An arginine on the face of a helix, with a glutamate one turn before it and another arginine one turn after, was the landmark of this binding site. It belonged to a GCN5-related N-acetyltransferase from Caldivirga, the target of an 86-residue minibinder. All structures and binding outcomes described here came from computation, not from measurement.

Target sequence, possibly a single domain: MVKVRKAEEKDLENVVELVVRLKRLNSEFDPLLKVRDDVYVQVKNWISGYLNNKGKLLLVAESDDGRVIGALVSEVRERLFYEPRMEGVIMDFYIMPEFRRRGIGKMMMDEAIRMLREMGAHVISAEFPAQNQISVAFYRKYGFRPMTNVYVKET

Starting binder: GLEKMLEELEDKAKFLFSLFAPQGVKNPEIRFNLYLVIKVEIFYQLEKKLKKAGIYSKELYEELKEILDEFLKEQYEKWEKKVDNQ

In silico complex, binder last:
Amino acid sequence: MVKVRKAEEKDLENVVELVVRLKRLNSEFDPLLKVRDDVYVQVKNWISGYLNNKGKLLLVAESDDGRVIGALVSEVRERLFYEPRMEGVIMDFYIMPEFRRRGIGKMMMDEAIRMLREMGAHVISAEFPAQNQISVAFYRKYGFRPMTNVYVKET
Amino acid sequence: GLEKMLEELEDKAKFLFSLFAPQGVKNPEIRFNLYLVIKVEIFYQLEKKLKKAGIYSKELYEELKEILDEFLKEQYEKWEKKVDNQ
């Protein structure tokens, strides 16, 4: 029914649209997450570098009619000062609202963890707006816990 | 026209509210976050429909967005009241 797989070049435009939609949603959680007017161009440039990079992992969820309905953007980063040294970071994770509550999030998360582990990551982290309680609930259910915090103050 | 476009978006919003209703029943923060997900999706669909129809302008988008924003707030308030009466 729904297939989770690595993104291919044919998917890039659809992934960019999903990531832009997520960035716009993030703007609702904090005024310092207001998107740039050229956010589409910036996301397109960013995502274009994901297909042929050994340290980066871009997954899509594809519906049975061939639509890209979910995207997960992740990469492996070195933790210079801590053990374990390699961390898989999920930076963006978005599923079209009408496709939610069907287990697709679990399918994508399971595949991301498996692949990031194969890429050398022994710890997986996720980044999301602090006020996004949907994400808090999802990641807690999946066994994630807060490790570090980023606090902001406007000047 | 524009009235039909708004009706389609309002119907989509109602569908999304009904889809999310069981998830938000016991947690008001989750209900508010789900309302934000719906709002952003509907505004995205508005922009997409206007551009596809060849009539997009920032002024028209903001005007229609305001109409949909009031509708979405009304739907969210109904959802909150329904939960409070449980």
């Amino acid at each position: 029914m729904v297939k989770v797989r690595k993104a291919e070049e044919k998917d890039l435009e659809n992934v960019v649209e999903l990531v832009v939609r997520l960035k716009r949603l993030n703007s609702e959680f904090d005024p310092l997450l207001k998107v740039r007017d050229d956010v589409y161009v910036q996301v397109k440039n960013w995502i274009s570098g994901y297909l042929n990079n050994k340290g980066k992992l871009l997954l899509v969820a594809e519906s049975d009619d061939g639509r890209v309905i979910g995207a997960l953007v992740s990469e492996v980063r070195e933790r210079l000062f801590y053990e374990p040294r390699m961390e898989g970071v999920i930076m963006d994770f978005y599923i079209m609202p009408e496709f939610r509550r069907r287990g697709i999030g679990k399918m994508m998360m399971d595949e991301a963890i498996r692949m990031l582990r194969e890429m050398g990551a022994h710890v997986i982290s996720a980044e999301f707006p602090a006020q996004n309680q949907i994400s808090v609930a999802f990641y807690r259910k999946y066994g994630f816990r807060p490790m570090t915090n980023v606090y902001v103050k406007e000047t | 026209g524009l009235e039909k476009m708004l009706e389609e978006l309002e119907d989509k919003a109602k569908f999304l509210f009904s889809l999310f209703a069981p998830q938000g029943v016991k947690n008001p923060e989750i209900r508010f976050n789900l309302y934000l997900v719906i709002k952003v999706e509907i505004f995205y669909q508005l922009e997409k429909k206007l551009k596809k129809a060849g009539i997009y302008s920032k002024e028209l988008y903001e005007e229609l967005k305001e109409i949909l924003d009031e509708f979405l707030k009304e739907q969210y308030e109904k959802w909150e009241k329904k939960v409070d009466n449980q």

That arginine was the target's Arg21. The binder's second helix ran past it and on toward the target's Gln133 and Ile134, while the first helix covered the target's Pro97 and Glu98. Each variant was built on the best design so far, the current lead, and compared with it.

## Histidine at 44

With p.Tyr44His, predicted binding was weaker. The binder's Tyr44, in the second helix, had hydrogen-bonded to the target's Glu17 and rested against Arg21. Histidine kept both interactions and added hydrogen bonds to Arg21 and Arg24, while the binder's Lys48 gained a salt bridge to Glu17. The extra polar contacts did not pay off, perhaps because a larger, less polar ring suited this spot better.

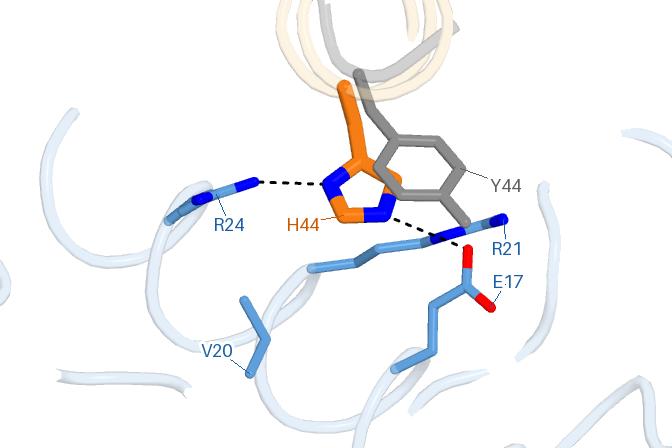
Close-up of p.Tyr44His, with the old side chain in gray, the new one in orange and the target's Glu17, Val20, Arg21 and Arg24 in blue. Each close-up shows one of several predicted models, with close polar atoms joined by dashes; some don't hold up in repeat predictions, and the text doesn't count them.

## Histidine at 15

Predicted affinity held about steady with p.Phe15His. This first-helix phenylalanine had only grazed the target's Glu98, and histidine made no lasting contact, so there was probably little to lose. The starting design remained the current lead.

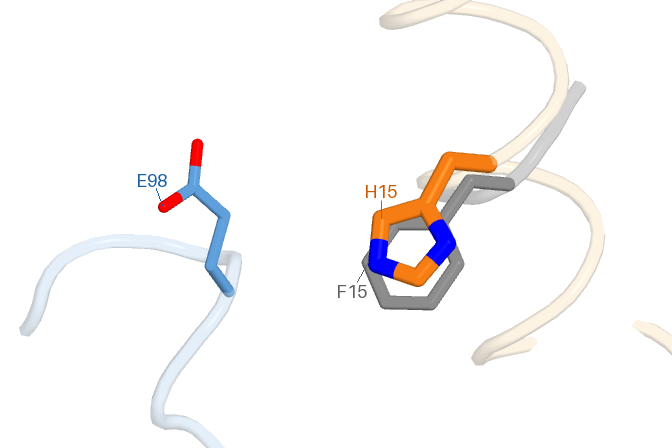
The p.Phe15His replacement beside the target's Glu98.

## Glutamine at 36

The replacement p.Leu36Gln was expected to hurt. In the second helix, Leu36 had lain against the target's Glu28. Glutamine stayed there and hydrogen-bonded to that residue's backbone, but the binder's Asn33 lost touch with the target's Phe29. A partly buried amide must shed water, a cost the new bond may not have repaid.

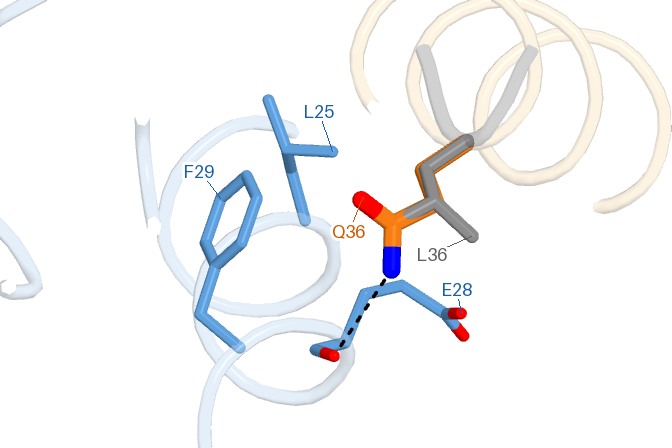
The p.Leu36Gln replacement with the target's Leu25, Glu28 and Phe29.

## Glutamine at 47

Predicted binding was essentially unchanged by p.Glu47Gln. The binder's Glu47, in the second helix, had formed a salt bridge with the target's Arg24, whereas neutral glutamine found no steady partner. The bridge seemed dispensable in this design, as is common for ion pairs that compete with water.

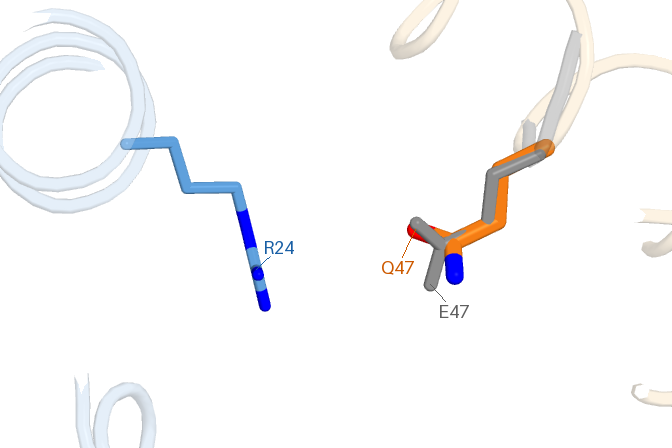
The p.Glu47Gln replacement near the target's Arg24.

## Aspartate at 41, phenylalanine at 44

Predicted affinity rose with p.Glu41Asp/p.Tyr44Phe, which became the current lead. Like the longer glutamate, Asp41 formed a salt bridge with the target's Arg21, touched Pro97 and sat near the like-charged Glu98. Phe44 gave up the hydrogen bond to Glu17 and instead lay against Glu17, Arg21 and Arg24, whose carbon stretches can accommodate a nonpolar ring. The binder's Lys48 paired with Glu17, although it also approached the positive Arg21. Neither replacement was tested alone, so neither could take the credit.

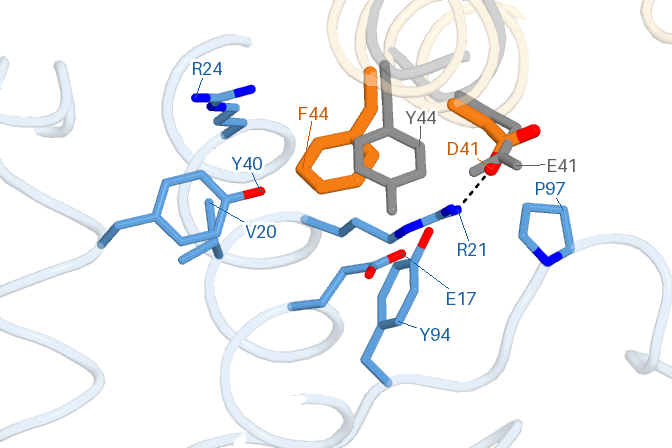
The p.Glu41Asp/p.Tyr44Phe replacements with target residues including Glu17, Arg21, Arg24 and Pro97.

## Lysine at 41

The charge reversal p.Asp41Lys was predicted to impair binding severely. Aspartate had paired with the target's Arg21, but the lysine variant could not be placed reliably, leaving its contacts unknown. Although the target's Glu98 was nearby, putting a long, positive side chain next to Arg21 plausibly replaced attraction with repulsion.

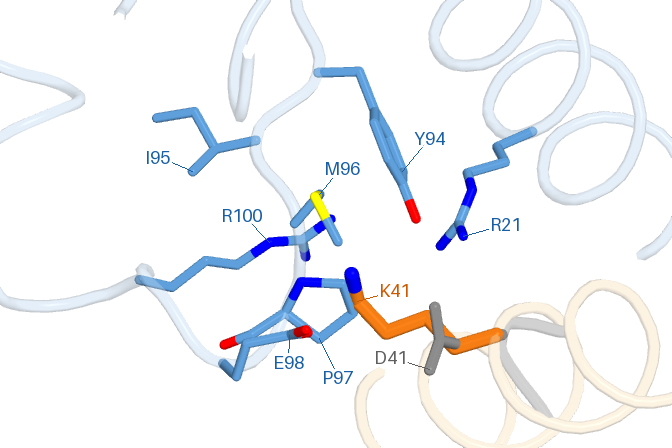
The p.Asp41Lys variant laid onto the earlier design's pose, with target residues including Arg21, Pro97 and Glu98.

## Isoleucine at 20, tyrosine at 36

Predicted binding was far weaker with p.Phe20Ile/p.Leu36Tyr. In the first helix, Phe20 had reached the target's Pro97, a contact the shorter isoleucine did not sustain. Tyr36 touched the target's Glu28 and Phe29, just as leucine did in the current lead, while the binder's Ile30 lost contact with the target's Ile134. Aromatic rings stack well against proline, but the loss of that pairing could not be separated from the added bulk at 36.

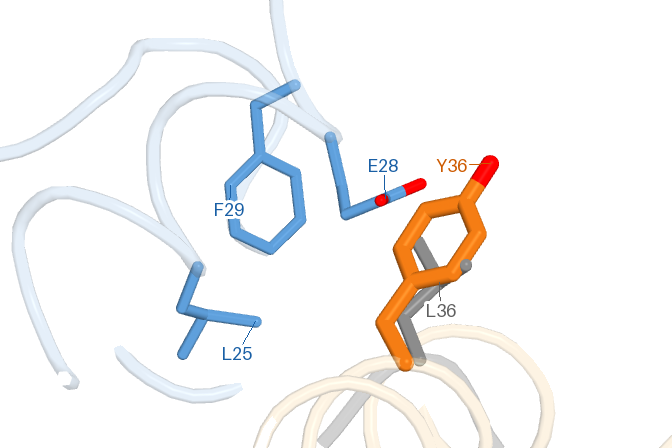
The p.Leu36Tyr half of the variant, with the target's Leu25, Glu28 and Phe29.

## Asparagine at 36

With p.Leu36Asn, predicted affinity fell steeply. Leucine had covered the target's Glu28 and Phe29, and without it no trustworthy binding pose emerged. Together with the glutamine result, this suggested that a polar amide was a poor substitute for a hydrophobic side chain here. Asparagine is also less comfortable in a helix.

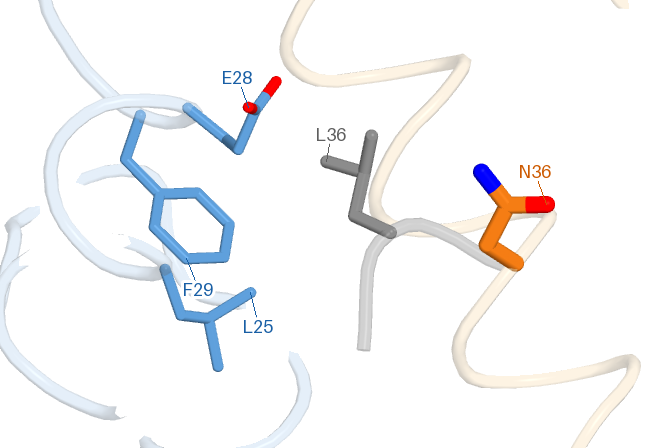
The p.Leu36Asn replacement with the target's Leu25, Glu28 and Phe29.

## Histidine at 16

The replacement p.Leu16His was predicted to impair binding. From the first helix, Leu16 had nestled against the target's Pro97 and Glu98, and histidine retained only Glu98. The likely cost was the loss of nonpolar contact with the proline ring.

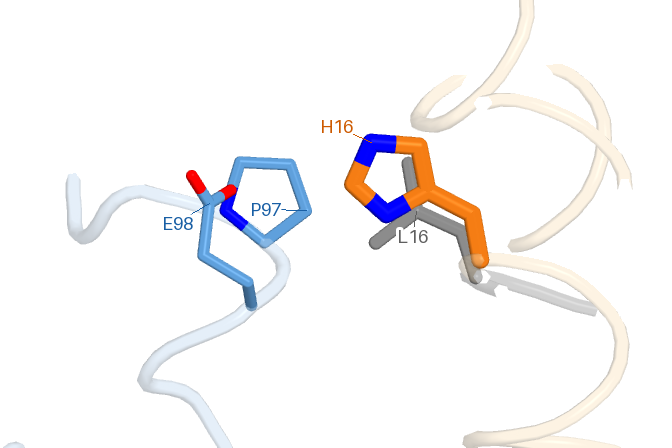
The p.Leu16His replacement facing the target's Pro97 and Glu98.

## Lysine at 16

Predicted binding was much weaker with p.Leu16Lys. Lysine might have seemed a natural partner for the target's Glu98, yet the complex could no longer be modelled with confidence. As with histidine, the result suggested that this position served mainly as a hydrophobic cover for Pro97.

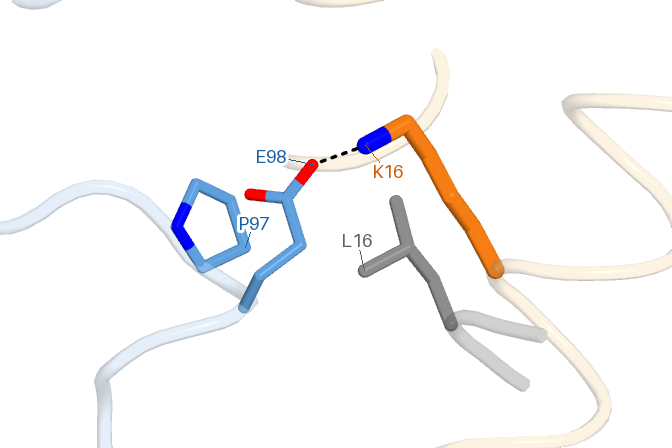
The p.Leu16Lys replacement with the target's Pro97 and Glu98.

## Glycine at 30

Predicted affinity fell with p.Ile30Gly. Early in the second helix, Ile30 had leaned on the target's Gln133 and Ile134, while glycine merely brushed Ile134. The binder's Lys48 no longer sat close to the like-charged Arg21, but any relief was evidently insufficient. Removing the side chain probably sacrificed hydrophobic burial and may have loosened the helix.

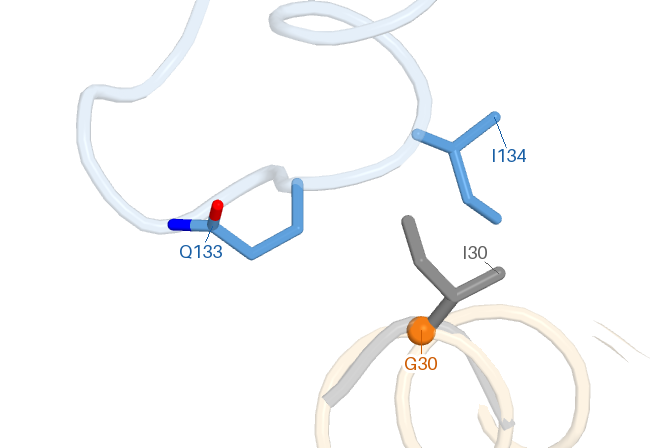
The p.Ile30Gly replacement with the target's Gln133 and Ile134.

## Threonine at 47

The replacement p.Glu47Thr was expected to hurt. It removed the salt bridge to the target's Arg24, but glutamine had done that harmlessly in the starting design. This time the binder's Phe44 also lost Arg24, and its Gln23 lost the target's Arg101. Those wider changes, perhaps caused by a beta-branched residue in the helix, offered a likelier explanation than the missing charge alone.

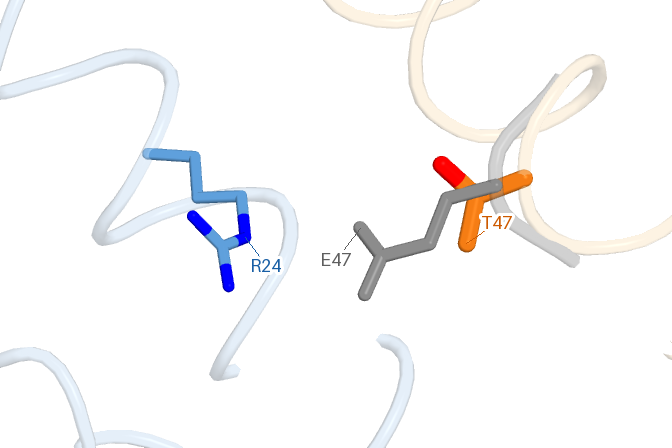
The p.Glu47Thr replacement near the target's Arg24.

## Tyrosine at 41

Predicted affinity dropped sharply with p.Asp41Tyr. Aspartate had fitted between the target's Arg21 and Pro97, whereas the tyrosine variant yielded no dependable pose. Tyrosine and lysine were both bulkier than aspartate and both lacked its negative charge, so crowding, the lost salt bridge or both could account for the two results.

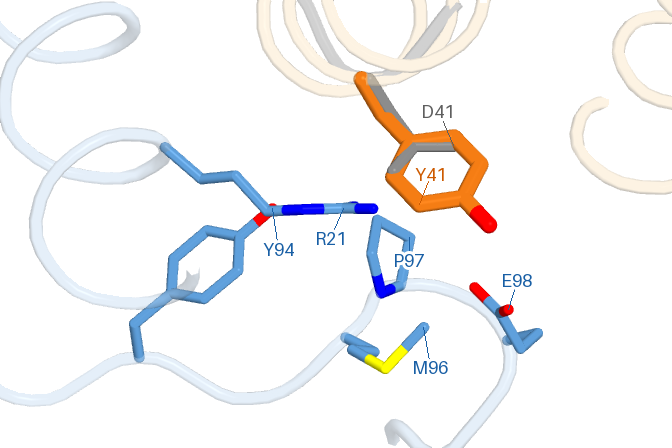
The p.Asp41Tyr variant laid onto the earlier design's pose, with target residues including Arg21, Tyr94 and Pro97.

## Isoleucine at 40

With p.Val40Ile, predicted binding was weaker. Both side chains, midway along the second helix, touched the target's Arg24, Leu25 and Glu28, so the contacts did not explain the decline. The space may simply have been too snug for an extra carbon.

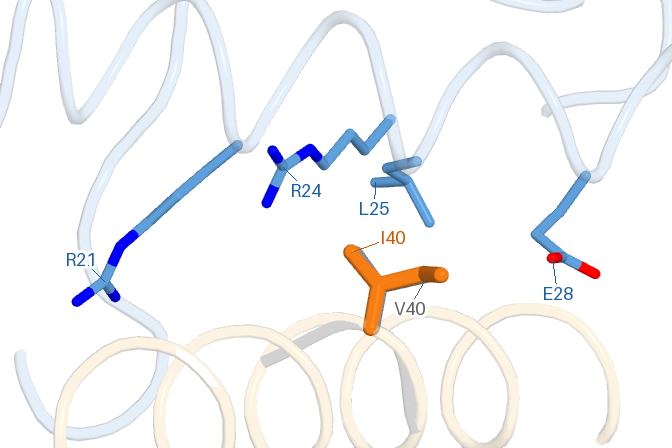
The p.Val40Ile replacement among the target's Arg21, Arg24, Leu25 and Glu28.

## Tyrosine at 34

The replacement p.Leu34Tyr was predicted to improve binding and joined the current lead. Tyrosine kept leucine's contact from the second helix to the target's Ile134, and the binder's Leu19 newly reached the target's Arg101. The broader ring may have covered Ile134 better or subtly adjusted how the helices sat.

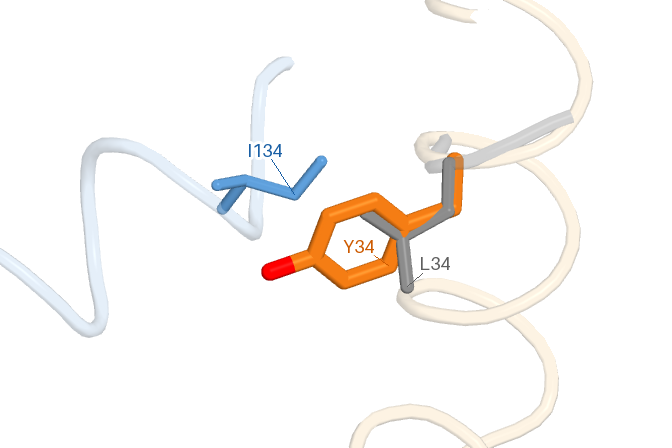
The p.Leu34Tyr replacement beside the target's Ile134.

## Leucine at 69

Predicted affinity rose with p.Asp69Leu, which was also carried forward. Neither side chain at this third-helix position made steady contact with the target, so the interface offered no explanation. Leucine favors helices more than aspartate does and might have steadied the binder's own fold.

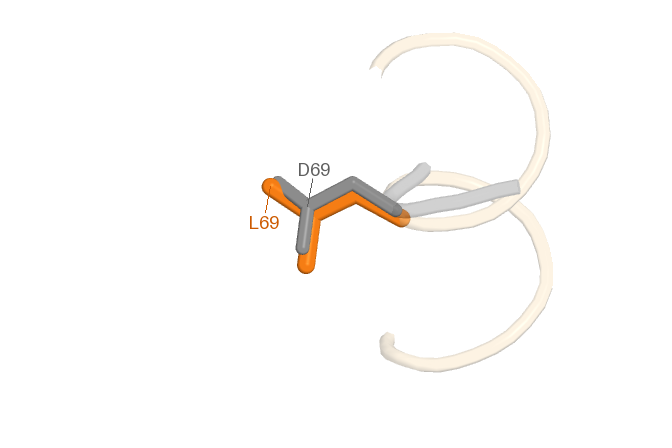
The p.Asp69Leu replacement, with no target residue close enough to be drawn.

## Aspartate at 45

With p.Gln45Asp, predicted binding was stronger, and the replacement was kept. Gln45, in the second helix, had only skimmed the target's Arg21 and Met96. Aspartate formed a salt bridge with Arg21, joining Asp41 from one turn away. Turning a marginal neutral contact into a complementary charge was the probable source of the gain.

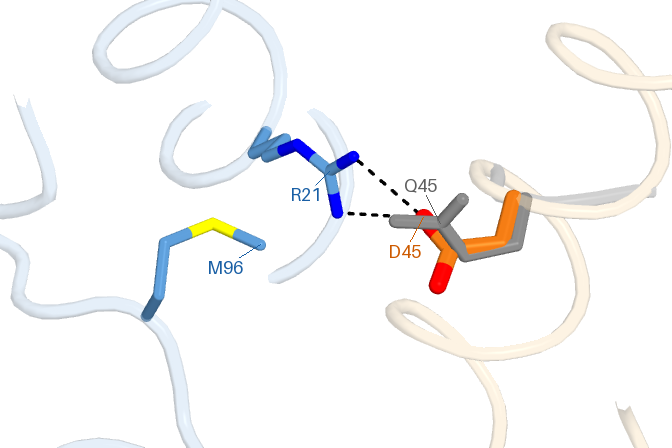
The p.Gln45Asp replacement with the target's Arg21 and Met96.

## What the target favored

The best design overall carried p.Leu34Tyr/p.Glu41Asp/p.Tyr44Phe/p.Gln45Asp/p.Asp69Leu. Its predicted binding was far stronger than that of the starting design, and its interface was modelled with confidence.

Final binder: GLEKMLEELEDKAKFLFSLFAPQGVKNPEIRFNYYLVIKVDIFFDLEKKLKKAGIYSKELYEELKEILLEFLKEQYEKWEKKVDNQ

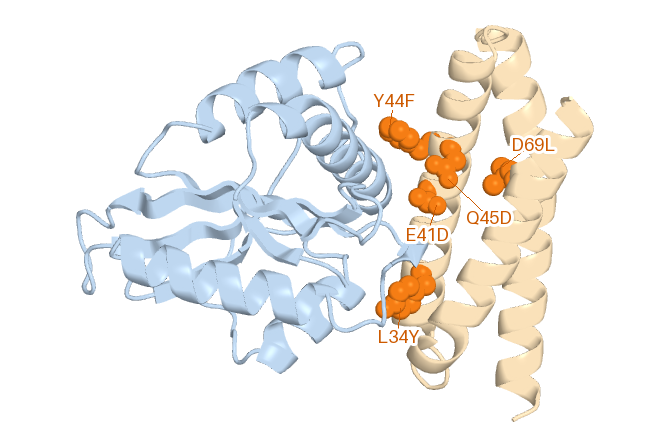
The whole final complex, with the target in pale blue, the binder in pale orange and the side chains that differ from the start as orange spheres.

The predictions favored short acidic side chains at binder positions 41 and 45, both paired with the target's Arg21. Beside them, Phe44, which arrived together with Asp41, lay across the target's Glu17, Val20, Arg21 and Arg24. Away from the interface, leucine was preferred to aspartate at 69.

Elsewhere they favored well-fitted, largely nonpolar side chains: Leu16 against the target's Pro97, Leu36 against Glu28 and Phe29, a compact Val40 by Leu25, and Ile30 and Tyr34 over Ile134. The binder's Phe20 and Val37 also met Pro97, and its Lys12, Lys39 and Lys48 formed salt bridges, though none of these was tested alone. Position 15 tolerated histidine, and 47 tolerated glutamine.

The changes to avoid, according to the predictions, were lysine or tyrosine at 41, polar or charged replacements at 16 and 36, histidine at 44, extra bulk at 40, glycine at 30 and threonine at 47. Added hydrogen bonds did not make up for giving away a suitable hydrophobic surface.